Stepwise editing of an antibody Fv against WhiB4

The target is the transcriptional regulator WhiB4 from Mycobacterium tuberculosis: MSGTRPAARRTNLTAAQNVVRSVDAEERIAWVSKALCRTTDPDELFVRGAAQRKAAVICRHCPVMQECAADALDNKVEFGVWGGMTERQRRALLKQHPEVVSWSDYLEKRKRRTGTAG

Starting Fv, numbered sequentially along each chain: VH: QVQLQQSGPRLVRPSQTLSLTCAISGDSISKPGNVWSWIRQSPSRGLEWLGRTYYYSRWRNDYAVSVKSRITVNPDTSRNQFTLQLNSVTPEDTALYYCARARGWHFGPGARLDYWGQGTLVTVSS VL: QSALTQPASVSGSPGQSITISCTGTSSNVGGLNFLSWYQQHPDKAPKVLLYEVSKRPSGVSSRFSGSKSGNTASLTISGLQAEDQADYHCSSLDSNFLTVFGGGTKLTVL

Predicted structure:
Amino acid sequence: MSGTRPAARRTNLTAAQNVVRSVDAEERIAWVSKALCRTTDPDELFVRGAAQRKAAVICRHCPVMQECAADALDNKVEFGVWGGMTERQRRALLKQHPEVVSWSDYLEKRKRRTGTAG
Amino acid sequence: QVQLQQSGPRLVRPSQTLSLTCAISGDSISKPGNVWSWIRQSPSRGLEWLGRTYYYSRWRNDYAVSVKSRITVNPDTSRNQFTLQLNSVTPEDTALYYCARARGWHFGPGARLDYWGQGTLVTVSS
Amino acid sequence: QSALTQPASVSGSPGQSITISCTGTSSNVGGLNFLSWYQQHPDKAPKVLLYEVSKRPSGVSSRFSGSKSGNTASLTISGLQAEDQADYHCSSLDSNFLTVFGGGTKLTVL
């Protein structure tokens, strides 16, 4: 399980382990390939300090901004701009919501409530 | 400017462990977005990626399936270097070994190998 | 066996344009944009020429360009020069995000 790759889902069998890992990798490949910032020099998103607010504009209309944000929160990524969020913003969210086990689930539920309930 | 300087023995006997070190200057081993990789090259197999280490909330490793049971790549943050250990070597492990920095941590580890060490020819023979 | 297929050799005369192909699958070339090209002169380490299919690092001549169609990536060298004689390697990620290389192409400048 790498920090830059989705965790393997199950380890039941060698063949099943490989299948679970392939599904996780396919899911990550699917959203990563749609990220707007994949055409940007990665160094632009690893700027420090106040420059991060400006760099976050790169993510403004990214169709997978939520998936990117969830990945960074779930992996407790310390550095860089991810999903339109600065390092400070992510630290604040993690401190505010210590109960959240899966940020992908949390943000997906929040998105559906906001989008449907208004 | 980033430079990678390799060191380690060039002759290793079969069944022993191959150990190489890559010292980093002009960059930090712990800097986000950097991925520290080992690659080898031989006339019969060309370039072969072996594995990597990188910091993403914690130190992580990925290894090529062909060597996964025998390889270890370790960071040494206090010396700003990383190492390769390859156990139980055979003459088929004879190759020119490179360390390299990869970029791509944000969207996938190891996609762009932008700085390479000078290479170390390691011969495995009796 | 290499995960990515390159021709073993290509040749051209000074001033010509040549193209080197790199063919994989939908999982490592067609569906991803993490393909890179490396130039390697004799007794030297490889040097990155292109990344993300077509991006050039600072200091790499605009004579080097890249493209992709389906599962085949292409490196084009325009205005071929004697110093372009080298080995050329393509690289990508596999479906597990592990790095894979092509078999390499020897370019001879006639």

All structures and binding changes are computed predictions, not laboratory measurements.

Step 1. Heavy-chain G33V/W105N and light-chain L32M are applied to the starting design, the initial reference, which has no reliable placement on the target. It seems from the prediction that this variant binds less strongly than the reference. Its placement is also uncertain, so contacts cannot explain the result, and the edits are dropped.

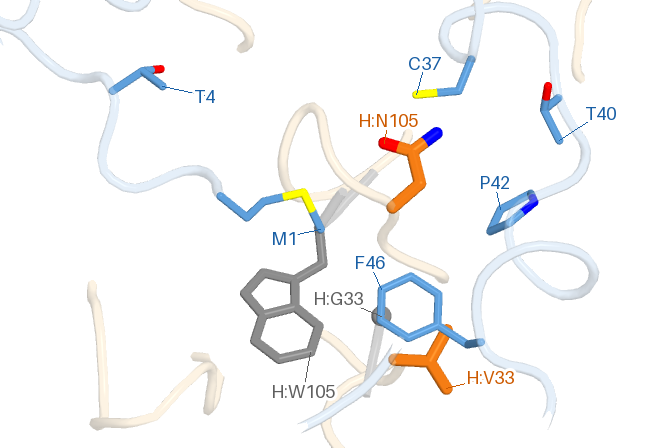
Heavy-chain G33V/W105N, with old side chains gray and new ones orange, near target Cys37, Pro42 and Phe46 in blue. Throughout, dashed lines are the polar contacts of just the one model drawn; the text counts only contacts that most of the models share.

Step 2. Heavy-chain G108P and light-chain L32G alter residues whose contacts are likewise undefined. For this variant, predicted affinity rises, and it becomes the reference. A pose emerges in which light-chain Gly32 grazes target Ser33 and heavy-chain Pro108 makes no consistent contact. The benefit may lie in loop shape, since proline restricts a backbone and glycine frees it.

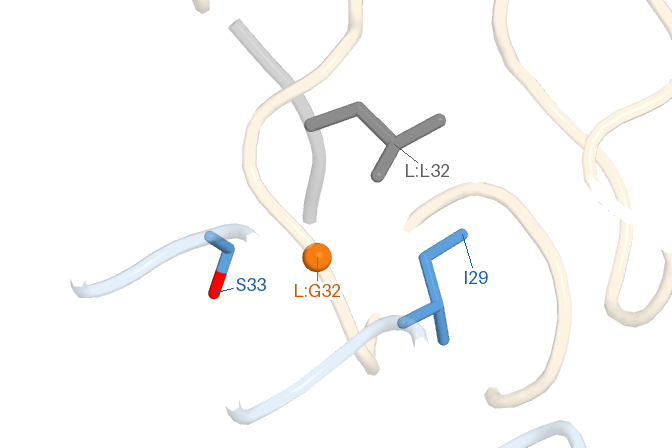
Light-chain L32G with target Ile29 and Ser33.

Step 3. Heavy-chain Y55F/R103W/H106F replaces Tyr55, which hydrogen-bonds to target Glu78 and touches Phe79; Arg103, which meets target Pro42 and pairs with Asp43; and His106, which bonds to the target Val81 backbone and touches Trp82. The variant is predicted to bind far less tightly and is discarded. No dependable pose remains, possibly because these polar anchors are removed together.

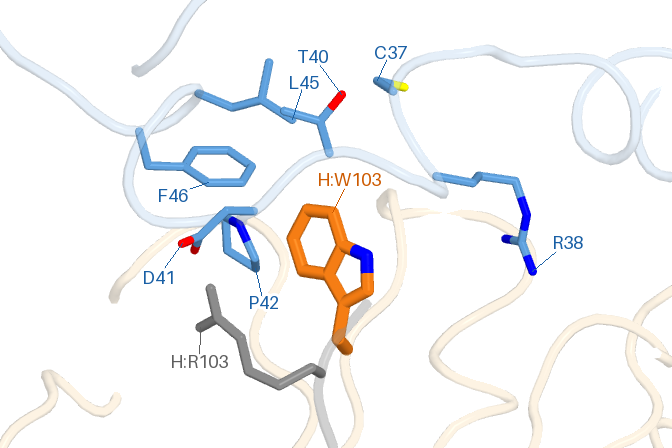
Heavy-chain R103W with target Asp41, Pro42 and Phe46.

Step 4. Heavy-chain R60Q and light-chain G31K/N33D change residues that only brush the target, respectively at Asn75, at Ser33, and at Ser33 and Arg38. Following these edits, the Fv is expected to bind slightly more tightly and becomes the reference. In a shifted pose, light-chain Lys31 and Asp33 form salt bridges with target Glu26 and Arg38, while heavy-chain Gln60 has no regular partner. Charge complementarity plausibly supplies the gain.

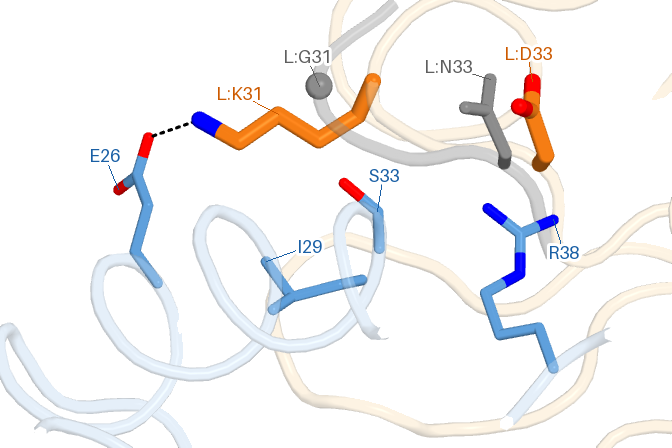
Light-chain G31K/N33D with target Glu26, Ile29, Ser33 and Arg38.

Step 5. Heavy-chain Y56F/S57D/F107P alters Tyr56, hydrogen-bonded to target Asp71 amid Asn75, Val77 and Trp82; Ser57, bonded to the target Asn75 backbone; and Phe107, resting on target Trp31, Val32 and Trp82. As modelled, the edits may render the Fv a weaker binder, and the reference stands. The pose moves, taking heavy-chain Phe56 toward target Phe46 and heavy-chain Pro107 to the target's N-terminus. Heavy-chain Asp57 lands near target Glu78, suggesting that repulsion compounds the lost hydrogen bonds.

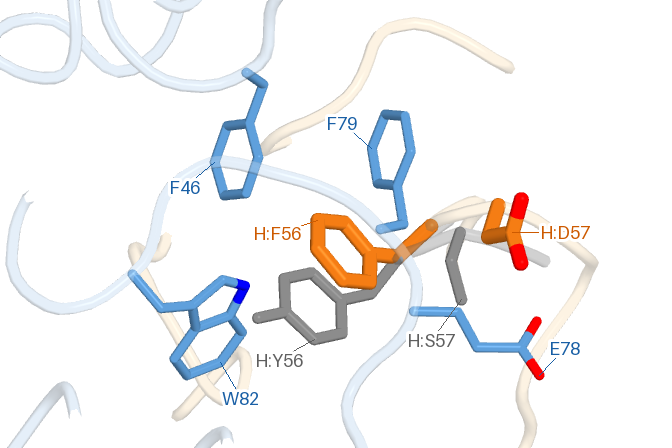
Heavy-chain Y56F/S57D with target Phe46, Glu78, Phe79 and Trp82, the old binder superposed on the new pose.

Step 6. Heavy-chain Q60M/W105V/F107Y replaces the unengaged Gln60; Trp105, which touches target Val32, Cys37 and Arg38; and Phe107, still against target Trp31, Val32 and Trp82. These edits give a computed affinity that is roughly conserved, and they are not kept. After a pose shift, heavy-chain Val105 meets target Cys37, Pro42 and Leu45, heavy-chain Tyr107 meets target Arg28, and heavy-chain Met60 stays free. New packing may offset what is lost.

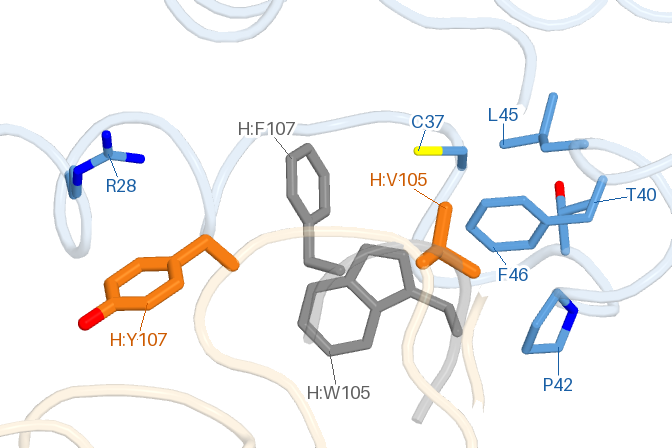
Heavy-chain W105V/F107Y with target Arg28, Cys37, Pro42 and Leu45, the old binder superposed on the new pose.

Step 7. Heavy-chain Y54F/Y56I accompanies light-chain D33E/F97L. Heavy-chain Tyr54 has no stable contact and Tyr56 bonds to target Asp71; light-chain Asp33 pairs with target Arg38, and light-chain Phe97 covers target Arg28 and Ile29. The modelled variant seems to bind less strongly and is set aside. In the altered pose, heavy-chain Ile56 merely skims target Val77, and light-chain Glu33 touches target Arg38 without a salt bridge. Losing both polar links is a likely cost.

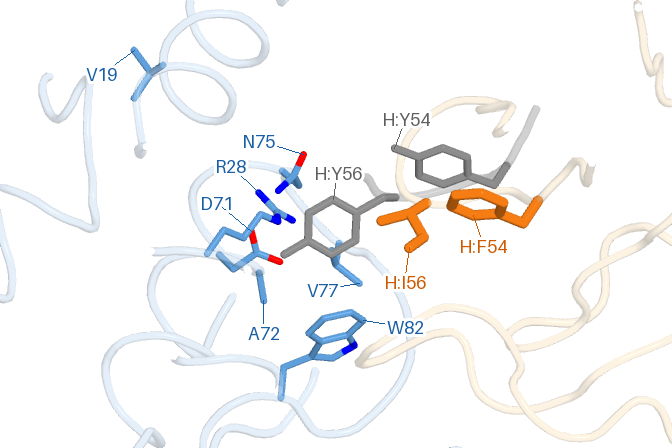
Heavy-chain Y54F/Y56I with target Asp71, Asn75, Val77 and Trp82.

Step 8. Heavy-chain F107P and light-chain K55R/F97A remove the rings lying on target Trp31, Val32 and Trp82 and on target Arg28 and Ile29, and replace a lysine close to target Arg38. Predicted affinity rises, and this variant becomes the reference. The pose adjusts: light-chain Arg55 hydrogen-bonds to target Thr39, light-chain Ala97 retains target Ile29, and heavy-chain Pro107 makes only glancing contacts. The smaller residues may let neighbours settle, as heavy-chain Arg103 gains a salt bridge to target Asp41. F107P also appears in step 5, so that loss probably reflects its companion edits or context.

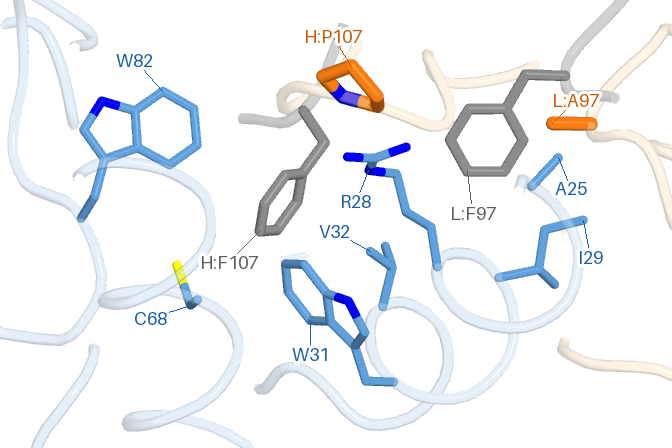
Heavy-chain F107P and light-chain F97A with target Arg28, Ile29, Val32 and Trp82.

Step 9. Heavy-chain P32F/W105I and light-chain D94Y change a proline on target Phe46, a tryptophan on target Cys37, Leu45 and Trp82, and an aspartate grazing target Ile29. The variant is predicted to bind about as tightly as the reference, which is retained. Heavy-chain Phe32 adds target Phe79, and heavy-chain Ile105 adds target Thr40 and Pro42, but the salt bridge to target Asp41 disappears, perhaps cancelling the extra packing.

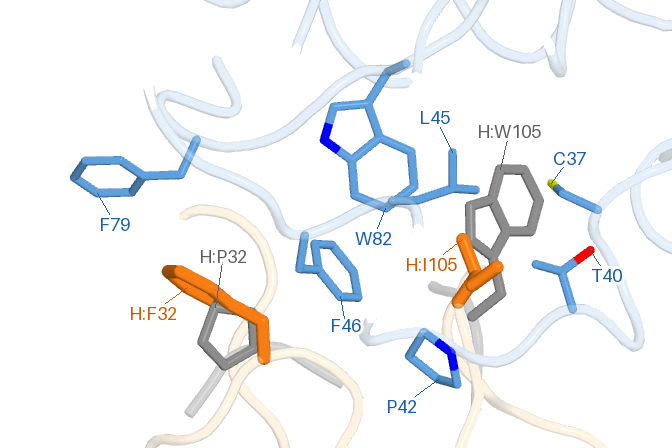
Heavy-chain P32F/W105I with target Pro42, Leu45, Phe46 and Phe79.

Step 10. Heavy-chain G33A/W105F and light-chain N96K replace a glycine skimming target Pro42 and Phe46, the same tryptophan, and an asparagine brushing target Ala25 and Ile29. Following these edits, the Fv is expected to bind more tightly, and all are carried forward. Heavy-chain Ala33 rests on target Pro42 and Phe46, while heavy-chain Phe105 keeps the tryptophan's partners and adds target Phe46. Light-chain Lys96 stays peripheral. A closer hydrophobic fit is likely, although no edit is isolated.

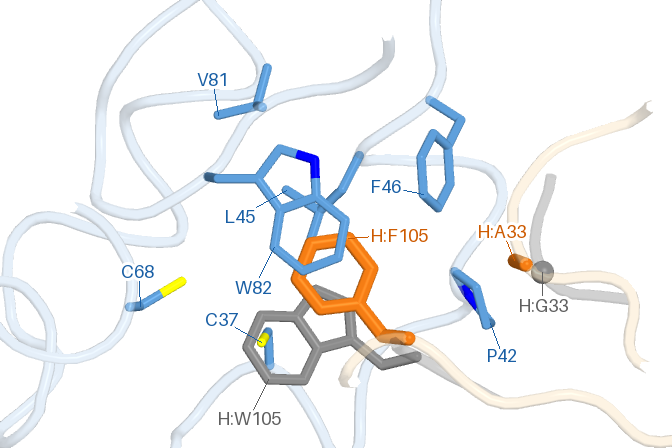
Heavy-chain G33A/W105F with target Cys37, Pro42, Leu45, Phe46 and Trp82.

Step 11. Heavy-chain Y55M/F105W and light-chain D33W alter the tyrosine on target Glu78 and Phe79, the newly placed phenylalanine, and an aspartate now linked to target Arg38 by a backbone hydrogen bond. By prediction, they may render the Fv less potent at binding, and they are dropped. Heavy-chain Met55 disengages, and light-chain Trp33 trades target Arg38 for Ser33. Heavy-chain Trp105 still occupies the hydrophobic patch, but heavy-chain Ala33 loses target Phe46. Any of these losses could contribute.

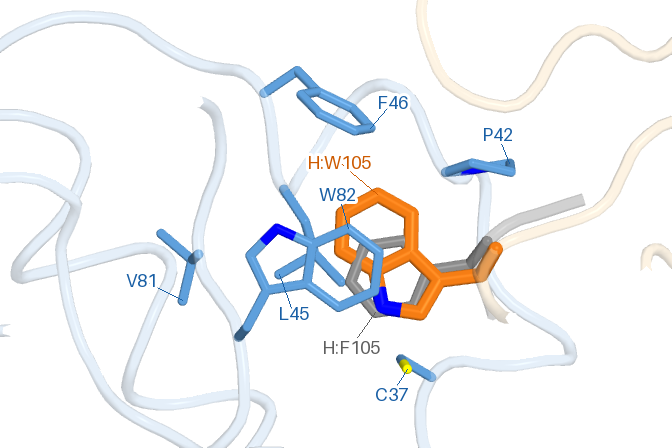
Heavy-chain F105W with target Cys37, Leu45, Phe46 and Trp82.

Step 12. Heavy-chain A33G/S57D and light-chain R55K change the alanine on target Pro42 and Phe46, the serine bonded to the target Asn75 backbone, and the arginine on target Thr39. They give a computed affinity that is severely compromised, so the reference stands. Heavy-chain Asp57 gains a salt bridge to target Arg10, but heavy-chain Tyr55 and Tyr56 lose their hydrogen bonds to target Glu78 and Asp71. Heavy-chain Gly33 hardly reaches its partners, whereas light-chain Lys55 keeps its contact. Displaced tyrosines and thinner packing probably outweigh the new charge pair.

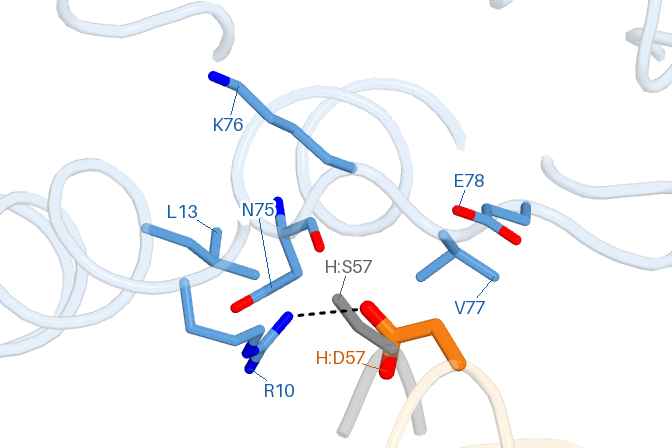
Heavy-chain S57D with target Arg10, Asn75, Val77 and Glu78.

Step 13. Heavy-chain R58K/G110Q/A111T replaces an arginine in faint contact with target Gln17 and two residues without regular partners. The modelled variant seems to bind slightly more strongly and becomes the reference. None of the new residues engages the target consistently. Heavy-chain Pro109 gains target Val32 while heavy-chain Tyr55 loses target Phe79, so the contacts offer no clear explanation.

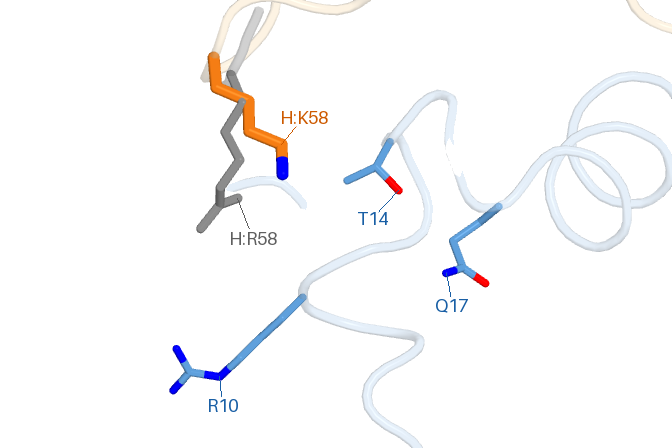
Heavy-chain R58K with target Arg10, Thr14 and Gln17.

Step 14. Heavy-chain V35A/A102G/P109G and light-chain L93V affect positions among which only heavy-chain Pro109 has a steady partner, target Val32. Predicted affinity rises slightly, and the edits are kept. Heavy-chain Gly109 gives up that contact, but light-chain Val93 reaches target Ile29. Light-chain Lys31 returns to target Glu26, and light-chain Asp33 regains its salt bridge with target Arg38. Smaller side chains may allow the light-chain loops to seat more closely.

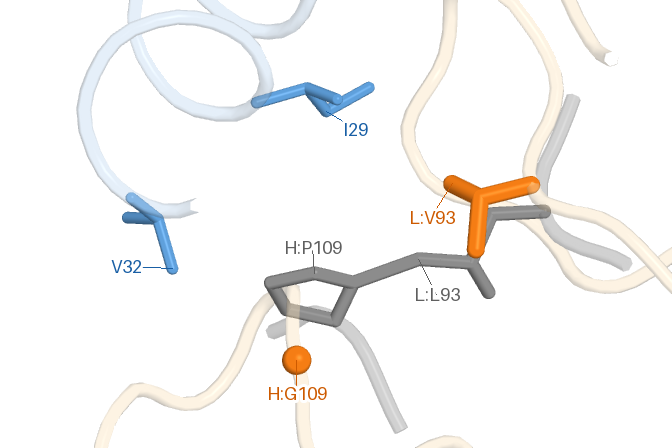
Heavy-chain P109G and light-chain L93V with target Ile29 and Val32.

Step 15. Heavy-chain G104R and light-chain D33L/D94F replace a glycine grazing target Pro42, the aspartate linked to target Ser33 and Arg38, and an aspartate brushing target Ile29. The variant is predicted to bind less tightly and is discarded. Light-chain Leu33 lies against target Ile29 and Ser33 but cannot form a salt bridge, and the other new residues make only marginal contacts. Heavy-chain Phe105 also loses target Leu45 and Phe46, which probably adds to the cost.

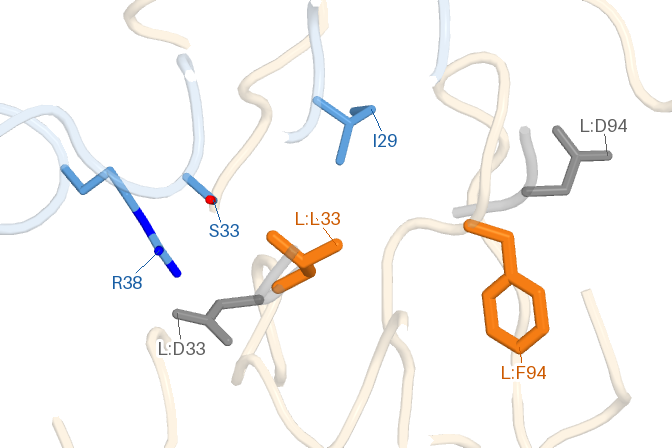
Light-chain D33L/D94F with target Ile29, Ser33 and Arg38.

The best design overall, predicted to bind far more strongly than the start, is that of step 14: VH: QVQLQQSGPRLVRPSQTLSLTCAISGDSISKPANAWSWIRQSPSRGLEWLGRTYYYSKWQNDYAVSVKSRITVNPDTSRNQFTLQLNSVTPEDTALYYCARGRGFHPPGQTRLDYWGQGTLVTVSS VL: QSALTQPASVSGSPGQSITISCTGTSSNVGKGDFLSWYQQHPDKAPKVLLYEVSRRPSGVSSRFSGSKSGNTASLTISGLQAEDQADYHCSSVDSKALTVFGGGTKLTVL

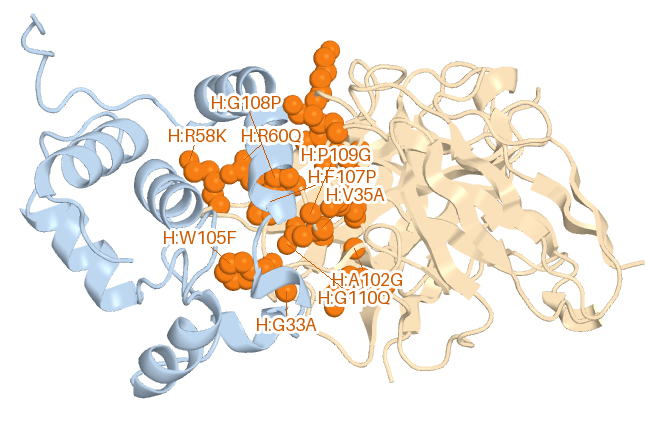
The final complex, with the target pale blue, the binder pale orange and side chains that differ from the start as orange spheres.

The predictions favor a hydrophobic centre with polar anchors around it. Heavy-chain Phe105 covers target Cys37, Pro42, Leu45, Phe46 and Trp82, supported by compact heavy-chain Pro32 and Ala33; aliphatic residues at position 105 also appear tolerated. Heavy-chain His106 lies against target Trp31, Val32, Cys68 and Trp82, while light-chain Phe34 and the smaller Val93 and Ala97 surround target Ile29. Hydroxyl-bearing residues are preferred at heavy-chain positions 55 to 57: tyrosine against target Phe79, tyrosine bonded to target Asp71, and serine bonded to the target backbone at Asn75 and Lys76. Basic heavy-chain Lys31 and Arg103 suit the target's acidic Asp41 and Asp43 region, and acidic light-chain Asp33 and Glu52 suit target Arg38.

The predictions disfavor aspartate at heavy-chain position 57, replacement of heavy-chain Tyr55, Tyr56 or light-chain Asp33, and exchange of several polar anchors for nonpolar rings. Because every step combines edits, these preferences for individual positions remain inferences.